# Tuning a nanobody against AFG2 interacting ribosome maturation factor

The target, a mammalian AFG2 interacting ribosome maturation factor: RRRLRWPGTRLLRGRVRKPFPRWEIRTLSPRAPLEVRQGRAPVGRDGQTASPAKEALRQCFPVVEEQQGLWQSTLRDCQPLLASLGNLAEQLQAAQSLRFEDVPALRAFPDLKERLRRKQLAAGDTVLDKLGERLAALLKVRDTVSSHVERVLQIYEQHADTISIDAVLQASAVSPSVADMLEWLQDIERHYRNSYLKRKYLLSSIQWEDLVNIQALPKAWDQISEEEHQDLVQNVLLNVSFFLEE

The starting nanobody: QVQLQESGGGLVQAGESLRLSCAASGGTSSLNVMGWFRQAPGKEREFVASILWSNGGSYAMDFVKGRFTISRDNSKNTLYLQMNSLKPEDTAVYYCAASLRILGVLRESSYDYWGQGTQVTVSS

Here is the predicted structure of the unmutated complex.
């Protein structure tokens, strides 16, 4: 079985002359306040807007925000579809348990049970097609984010020889460092990659021969969300808001 | 459409405390950020603090850090601003605002919905 790998982490670390220090996201906790610079610092003409890496970062985060909205909307669209599959699986299980000797009128219609089963499975296949479209939408979000994060890392790498380590690590009271933002983008890309993989695996396990598994899908789907760092993307977006307004 | 109504303003002495409330109604499930702005006489409206509606993560300007606390109660769809150690320079109309976006929330132009404002006057 082939292992999926995040290439940007290795590319970034392999191209920087000095390892990036690890930075914690200051607002990962719902109660953690952002650090704010006292007063206003003057912004030079070529200070924060002249760096190609900073400009690439400013272009990337709005894409991440848009894709997060699409991701959440797509997850919401999956919930009624998964509930419908669970209901169909219950109906199929109940139909299997029907005893012909208990309902004499059913003996007069010997193909009714099979016709009902076929109709239920056809309805199920329609729901599965819609879930496939939603899974493809999740994949598009993952791929879009990965593409933009890789682009930022490529731009940073292209200019790494001309950018001092001090400039990369420089933070202000109101703005995170380039190193912080690059690391946070890598964390976001990993988040989408892992979340998509878990959801793809769960949906790929659907077989009509295993009705118990299908009935368990809505709970298993929700558990993926409960186990994730659901606030990661939102917290990063809040932490970079001042940088983007400069 | 989201509607916002502020309350809790008034006249207080320097050093006292005041708590502002903002009740949100309408289609509030789409909101990402809520925040407070203020406008002193003769000045432009300025950002005070904001909060992520989903998790309570917050951001506040340095001039109020340690004195003002932003919070929310999702069960009541209500945003709060607790203002302690008030100074005469805190005198302003305080506005509640809400945004469908997270990026750019320090700018008033990024907010889609606004309340009518509540007056806070701090006398020396």
């Amino acid at each position: 079985r082939r292992r999926l790998r995040w290439p940007g982490t290795r590319l970034l670390r392999g191209r920087v002359r000095k390892p990036f220090p690890r930075w914690e996201i200051r607002t990962l906790s719902p109660r953690a306040p952002l650090e704010v610079r006292q007063g206003r610092a003057p912004v030079g003409r070529d200070g924060q807007t002249a760096s190609p890496a900073k400009e690439a970062l400013r272009q990337c985060f709005p894409v991440v925000e848009e894709q997060q909205g699409l991701w959440q909307s797509t997850l919401r669209d999956c919930q009624p579809l998964l509930a419908s599959l669970g209901n169909l699986a219950e109906q199929l299980q109940a139909a299997q348990s029907l005893r012909f000797e208990d309902v004499p009128a059913l003996r007069a219609f010997p193909d009714l049970k099979e016709r009902l089963r076929r109709k239920q499975l056809a309805a199920g296949d329609t729901v599965l097609d819609k879930l496939g479209e939603r899974l493809a939408a999740l994949l598009k979000v993952r791929d879009t984010v990965s593409s933009h994060v890789e682009r930022v890392l490529q731009i940073y790498e292209q200019h790494a020889d001309t950018i001092s380590i001090d400039a990369v690590l420089q933070a202000s009271a109101v703005s995170p460092s380039v190193a912080d933002m690059l690391e946070w983008l890598q964390d976001i890309e990993r988040h989408y990659r892992n979340s998509y993989l878990k959801r793809k695996y769960l949906l790929s396990s659907i077989q009509w021969e295993d009705l118990v598994n299908i009935q368990a899908l809505p709970k298993a789907w929700d558990q993926i969300s409960e186990e994730e760092h659901q606030d990661l993307v939102q917290n990063v977006l809040l932490n970079v808001s001042f940088f983007l307004e400069e | 459409q989201v509607q916002l109504q502020e309350s809790g303003g008034g006249l207080v002495q320097a050093g006292e405390s005041l708590r502002l409330s903002c009740a949100a109604s309408g289609g509030t499930s789409s909101l990402n950020v809520m925040g407070w702005f203020r406008q002193a006489p003769g000045k432009e409206r300025e950002f005070v603090a904001s909060i992520l509606w989903s998790n309570g993560g917050s951001y506040a300007m340095d001039f109020v850090k340690g004195r003002f606390t932003i919070s929310r109660d999702n069960s009541k769809n209500t945003l709060y601003l607790q203002m302690n150690s008030l100074k005469p320079e805190d005198t302003a109309v305080y506005y509640c605002a809400a945004s469908l976006r997270i990026l750019g929330v320090l700018r008033e132009s990024s907010y889609d919905y606004w309340g009518q404002g509540t007056q806070v006057t701090v006398s020396s």

The site is mainly helical. The nanobody's CDR2 loop meets target Asp231, Gln234, Asn235 and Leu238, while CDR3 reaches across a surface that includes target Phe61, Glu65, Leu237, Phe242 and Glu245. Numbering is sequential along each chain, with no antibody scheme.

All structures and outcomes here come from computer prediction rather than measurement. Each trial makes one substitution in the working design, the best nanobody so far, and is compared with it.

## Trial 1: L52S

Problem: Tighter or looser predicted binding after L52S?

Solution: Looser. Leu52 in CDR2 rests against target Gln234 and Leu238. With serine, no reliable pose emerges, probably because a small polar group cannot replace that hydrophobic contact.

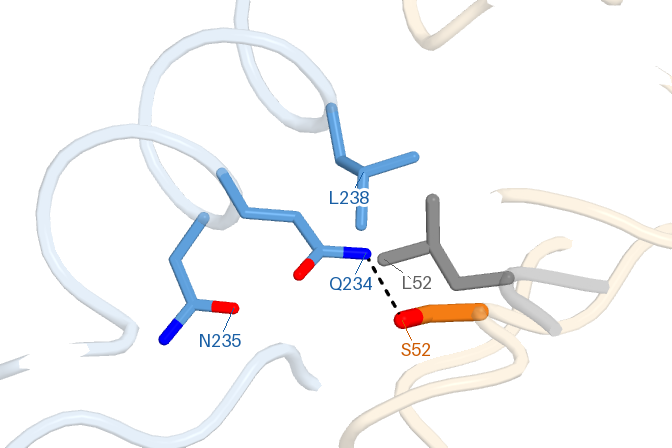
L52S beside target Gln234, Asn235 and Leu238, with the old side chain gray, the new one orange and target residues blue. Only one of the repeated predictions is pictured each time, with dashes for its possible hydrogen bonds; a bond that most other predictions lack is treated as absent in the text.

## Trial 2: G104N

Problem: Does G104N hurt predicted binding?

Solution: Yes, it hurts. Gly104 in CDR3 only grazes target Ser241 and Glu245, yet asparagine leaves the pose uncertain. Those faint contacts do not explain the loss.

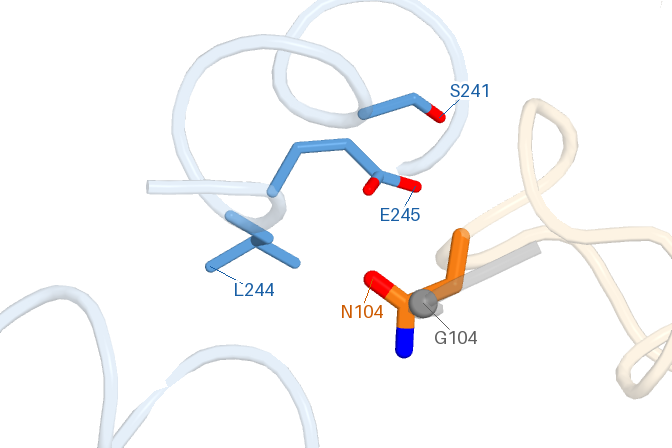
G104N with target Ser241, Leu244 and Glu245.

## Trial 3: Y59M

Problem: What verdict would you give Y59M for predicted binding?

Solution: Strongly favourable. Tyr59 in CDR2 merely brushes target Phe242, whereas methionine settles against target Leu28 and Leu238. A flexible nonpolar chain seems to fit between this loop and helix better than a rigid ring. Y59M joins the working design.

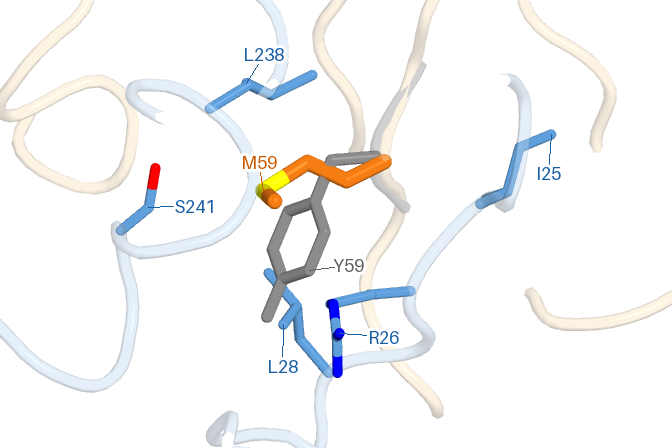
Y59M with target Leu28, Leu238 and Ser241, the old binder laid onto the new pose.

## Trial 4: I102L

Problem: In what direction, if any, does I102L move predicted binding?

Solution: Sharply downward. Ile102 in CDR3 nestles against target Gln234, Leu237 and Leu238, and its backbone hydrogen-bonds to target Glu65. Leucine, the same size but branched differently, yields no dependable pose, suggesting that shape matters here.

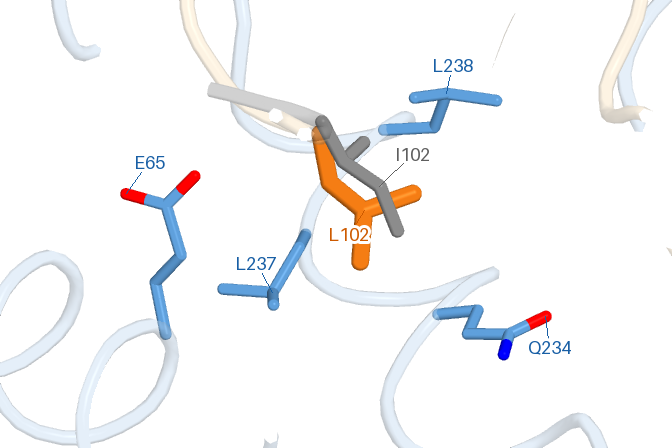
I102L with target Glu65, Gln234, Leu237 and Leu238.

## Trial 5: I102G

Problem: Is the I102G variant predicted to be a poorer binder than the working design?

Solution: Yes, far poorer. Glycine removes the side chain that covers target Leu237 and Leu238, and the pose becomes uncertain. Added loop flexibility may compound the lost packing.

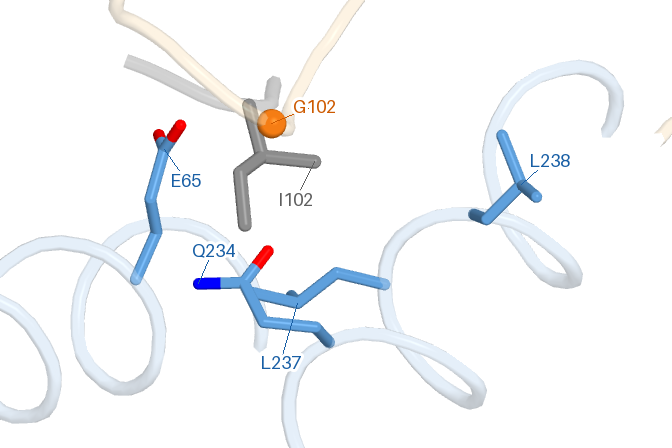
I102G with target Glu65, Gln234, Leu237 and Leu238.

## Trial 6: N32F

Problem: Does the N32F variant retain less predicted affinity?

Solution: Yes, it retains less. Asn32 in CDR1 skims target Gln234, and phenylalanine finds no consistent partner. So small a change in contacts leaves the decline unexplained.

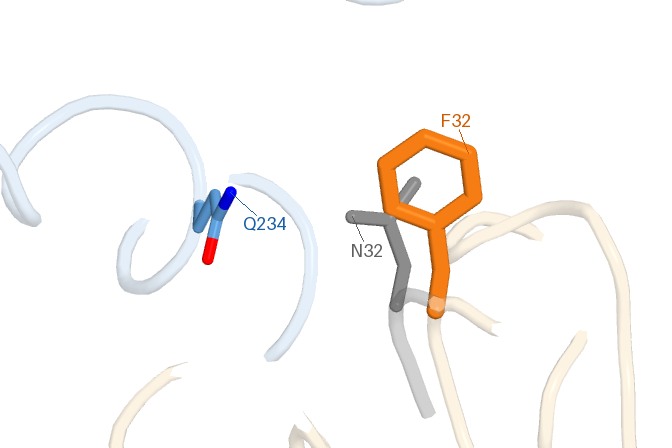
N32F with target Gln234.

## Trial 7: L103Y

Problem: Is binding modelled as tighter or looser after L103Y?

Solution: Much looser. Leu103 in CDR3 sits among target Phe61, Pro62, Glu65, Leu237 and Leu244, with a backbone hydrogen bond to Glu65. Tyrosine gives no trustworthy pose; its ring and hydroxyl probably fit this mostly nonpolar pocket badly.

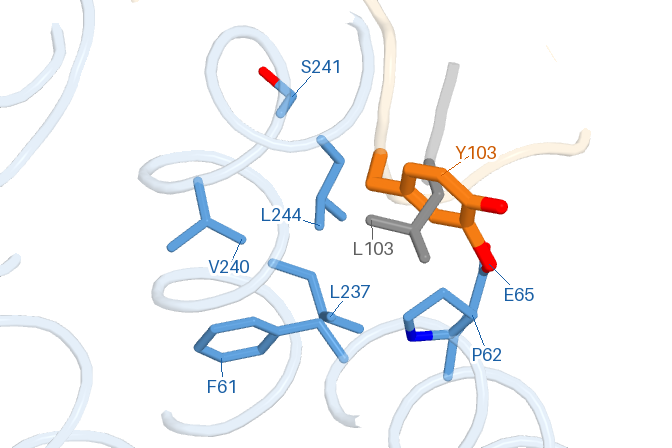
L103Y with target Phe61, Pro62, Glu65, Leu237 and Leu244.

## Trial 8: G104H

Problem: Does G104H hurt the nanobody's expected binding?

Solution: No, it helps. Where glycine hardly reaches target Glu245, histidine hydrogen-bonds to it and leans on target Leu244. Its ring offers both a flat packing surface and a hydrogen-bond donor, a combination asparagine may supply less well. G104H is carried forward alongside Y59M.

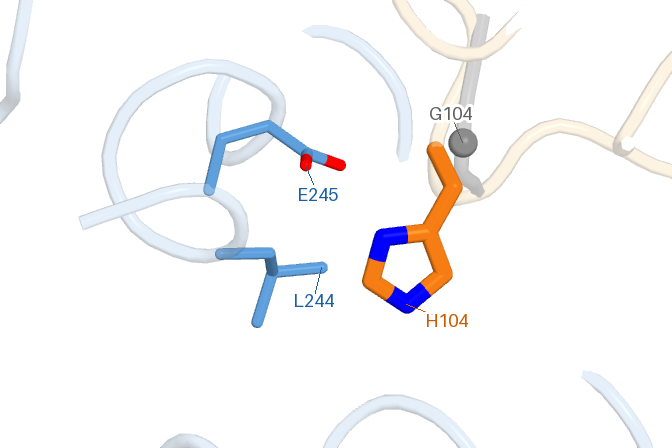
G104H with target Leu244 and Glu245.

## Trial 9: I102L

Problem: With His104 now in the nanobody, what is the predicted verdict on I102L?

Solution: Strongly unfavourable. Leucine keeps the backbone bond to target Glu65 and the packing against Gln234 and Leu237, but loses Leu238. The pose shifts, separating nanobody Arg101 from target Glu65 and nanobody Val105 from target Leu238. Isoleucine's shape apparently helps seat the surrounding loop.

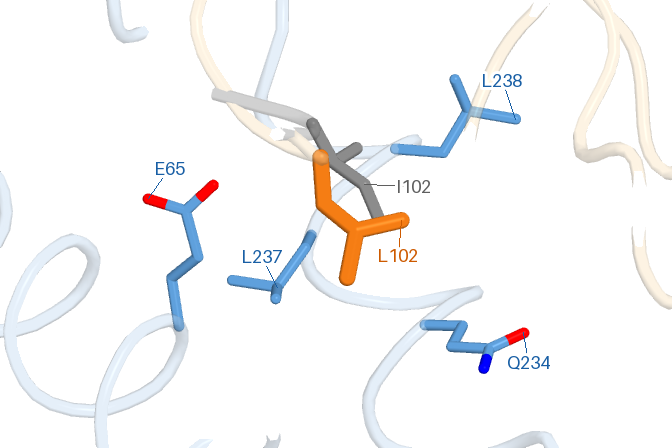
I102L with target Glu65, Gln234, Leu237 and Leu238.

## Trial 10: L106Q

Problem: Which way, if any, does L106Q move computed binding?

Solution: Downward. Leu106 in CDR3 lies against target Phe242 and Glu245; glutamine keeps only Glu245. Nanobody His104 gains a backbone hydrogen bond to target Ser241, while nanobody Met59 loses contact with that serine. Giving up hydrophobic packing against the aromatic ring is the likely cost.

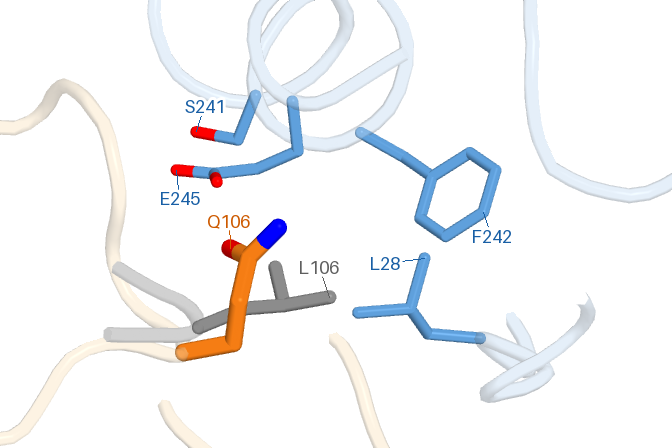
L106Q with target Ser241, Phe242 and Glu245.

## Trial 11: S58L

Problem: Is the S58L variant expected to be a poorer binder?

Solution: Yes, a poorer one. Ser58 in CDR2 lightly touches target Glu24, Ile25 and Leu238, and leucine only grazes Glu24 and Leu238. The pose shifts and nanobody Met59 leaves target Ser241, so the added bulk may disturb the fit without supplying useful packing.

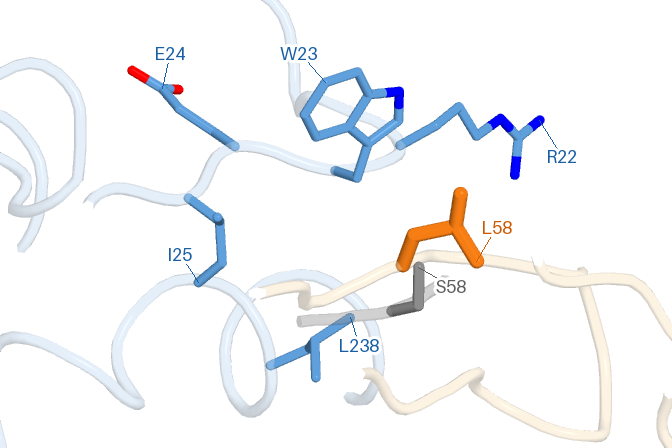
S58L with target Glu24, Ile25 and Leu238.

## Trial 12: L103P

Problem: Does the L103P variant retain less modelled affinity?

Solution: Yes, far less. No convincing pose remains. Proline is shorter than leucine, lacks a backbone NH and constrains the loop, which could compromise both the packing near target Phe61 and the hydrogen bond to target Glu65.

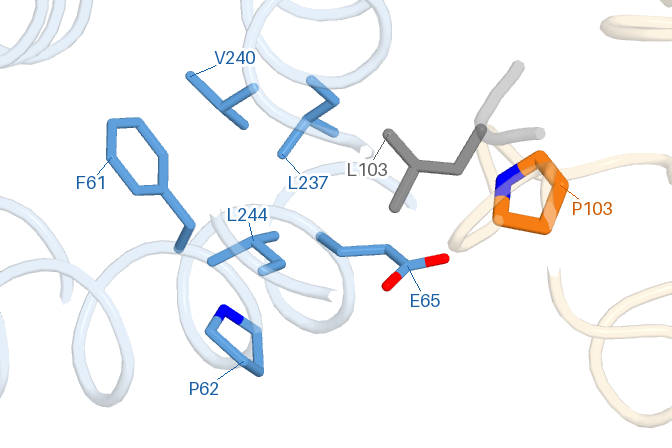
L103P with target Phe61, Pro62, Glu65, Leu237 and Leu244.

## Trial 13: S50V

Problem: Tighter or looser predicted binding after S50V?

Solution: Neither, really. At this CDR2 position, serine and valine both just brush target Leu238, presumably too distantly for extra hydrophobicity to matter. Ser50 stays.

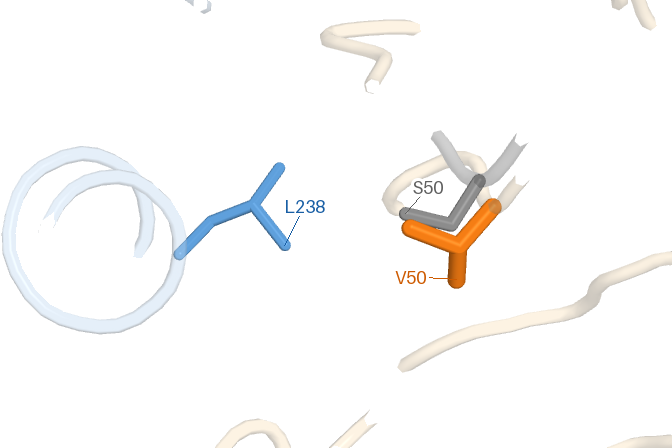
S50V with target Leu238.

## Trial 14: L106H

Problem: Does L106H hurt computed binding?

Solution: Yes, badly. Leucine's contacts with target Phe242 and Glu245 give way to an uncertain pose. Like glutamine, histidine is more polar than leucine, suggesting that this spot favors a nonpolar side chain despite the nearby glutamate.

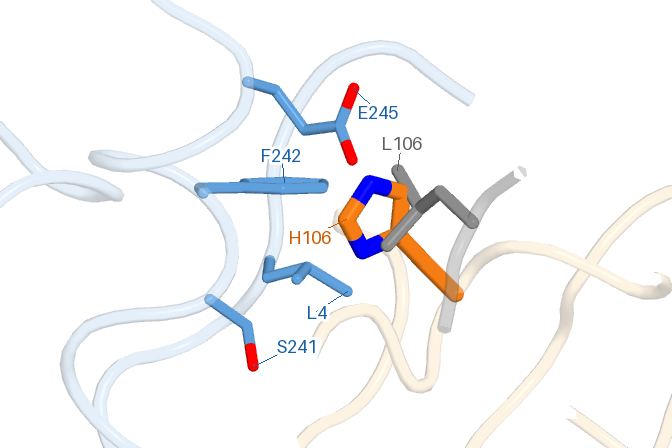
L106H with target Ser241, Phe242 and Glu245.

## Trial 15: M59I

Problem: What verdict would you give M59I for modelled binding?

Solution: Favourable; predicted binding goes up. Methionine contacts target Leu28, Leu238 and Ser241. Isoleucine keeps Leu238 and trades the others for Phe242. Both outdo tyrosine, so aliphatic character looks more important than flexibility, and the compact branched chain may suit the helix better. Ile59 enters the working design.

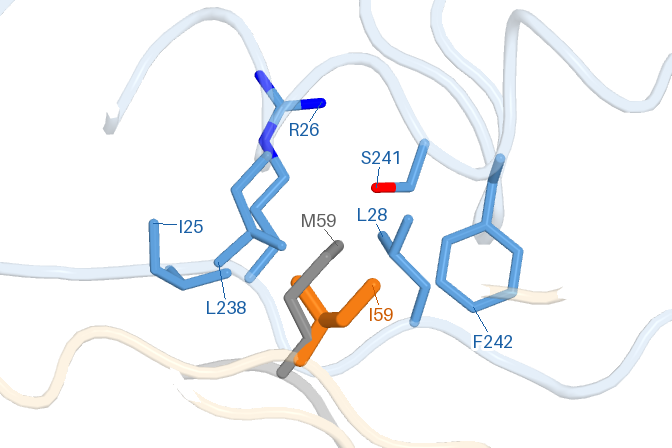
M59I with target Leu28, Leu238, Ser241 and Phe242.

## Trial 16: H104K

Problem: In what direction, if any, does H104K move expected binding?

Solution: Steeply downward. Histidine's packing against target Leu244 and hydrogen bond to target Glu245 disappear, and lysine scarcely reaches the glutamate despite its opposite charge. The pose shifts, and nanobody Asp62 loses target Ser29. Ring geometry seems to count for more than charge.

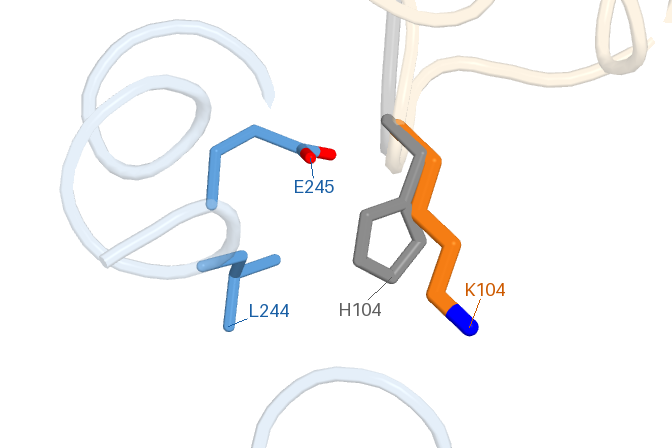
H104K with target Leu244 and Glu245.

## Trial 17: S58A

Problem: Is the S58A variant a poorer predicted binder?

Solution: No, an equivalent one. Serine skims target Ile25, Arg26 and Leu238, and alanine just Leu238. Given the leucine result, staying small appears to matter more than the hydroxyl. Ser58 stays.

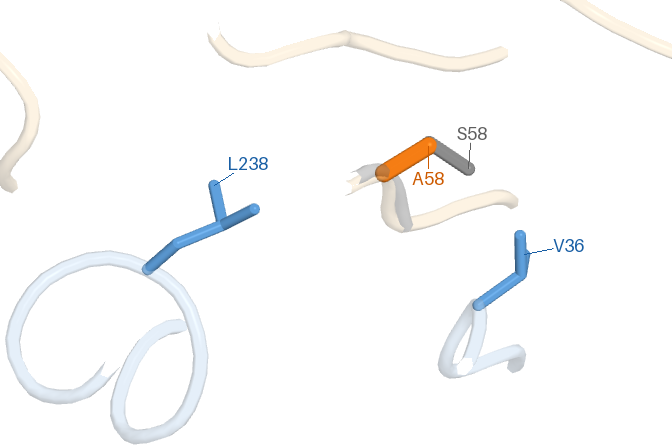
S58A with target Val36 and Leu238, the old binder laid onto the new pose.

## The resulting design

The best design carries Y59I+G104H and is predicted to bind far better than the starting nanobody, with a confidently modelled interface.

Its sequence: QVQLQESGGGLVQAGESLRLSCAASGGTSSLNVMGWFRQAPGKEREFVASILWSNGGSIAMDFVKGRFTISRDNSKNTLYLQMNSLKPEDTAVYYCAASLRILHVLRESSYDYWGQGTQVTVSS

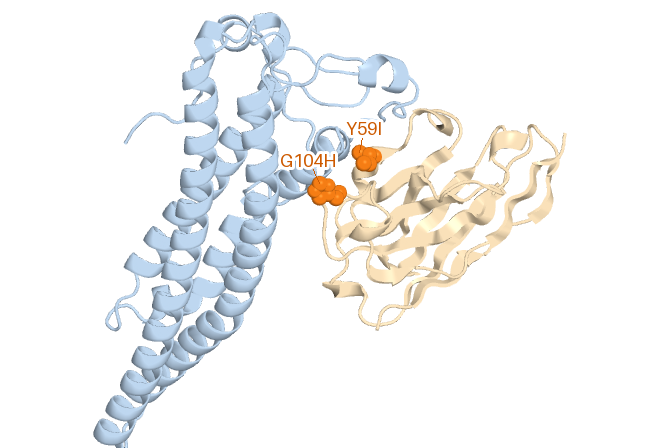
The whole complex, with the target pale blue, the nanobody pale orange and the side chains that differ from the start as orange spheres.

## What this target wants

The predictions favor aliphatic side chains fitted closely to the target's helices. Nanobody Ile102 covers target Leu237 and Leu238, Leu103 fills the pocket by Phe61 and Leu244, and both hydrogen-bond through their backbones to target Glu65. Nanobody Leu52, Ile59 and Leu106 extend the packing across target Leu238 and Phe242.

Polar contacts border this core. Nanobody His104 hydrogen-bonds to target Glu245 while packing against Leu244. Other modelled contacts go untested: nanobody Arg107 forms a salt bridge with Glu245, Ser54 and Asn55 hydrogen-bond around target Asp231, Gln234 and Asn235, and framework residues Ala60 to Phe63 lie along the target loop from Leu28 to Pro30.

In the nanobody, the predictions argue against replacing Ile102 or Leu103, polar residues at 52 or 106, asparagine or lysine at 104, tyrosine at 59, and bulk at 32 or 58. Valine at 50 and alanine at 58 are tolerated without predicted gain.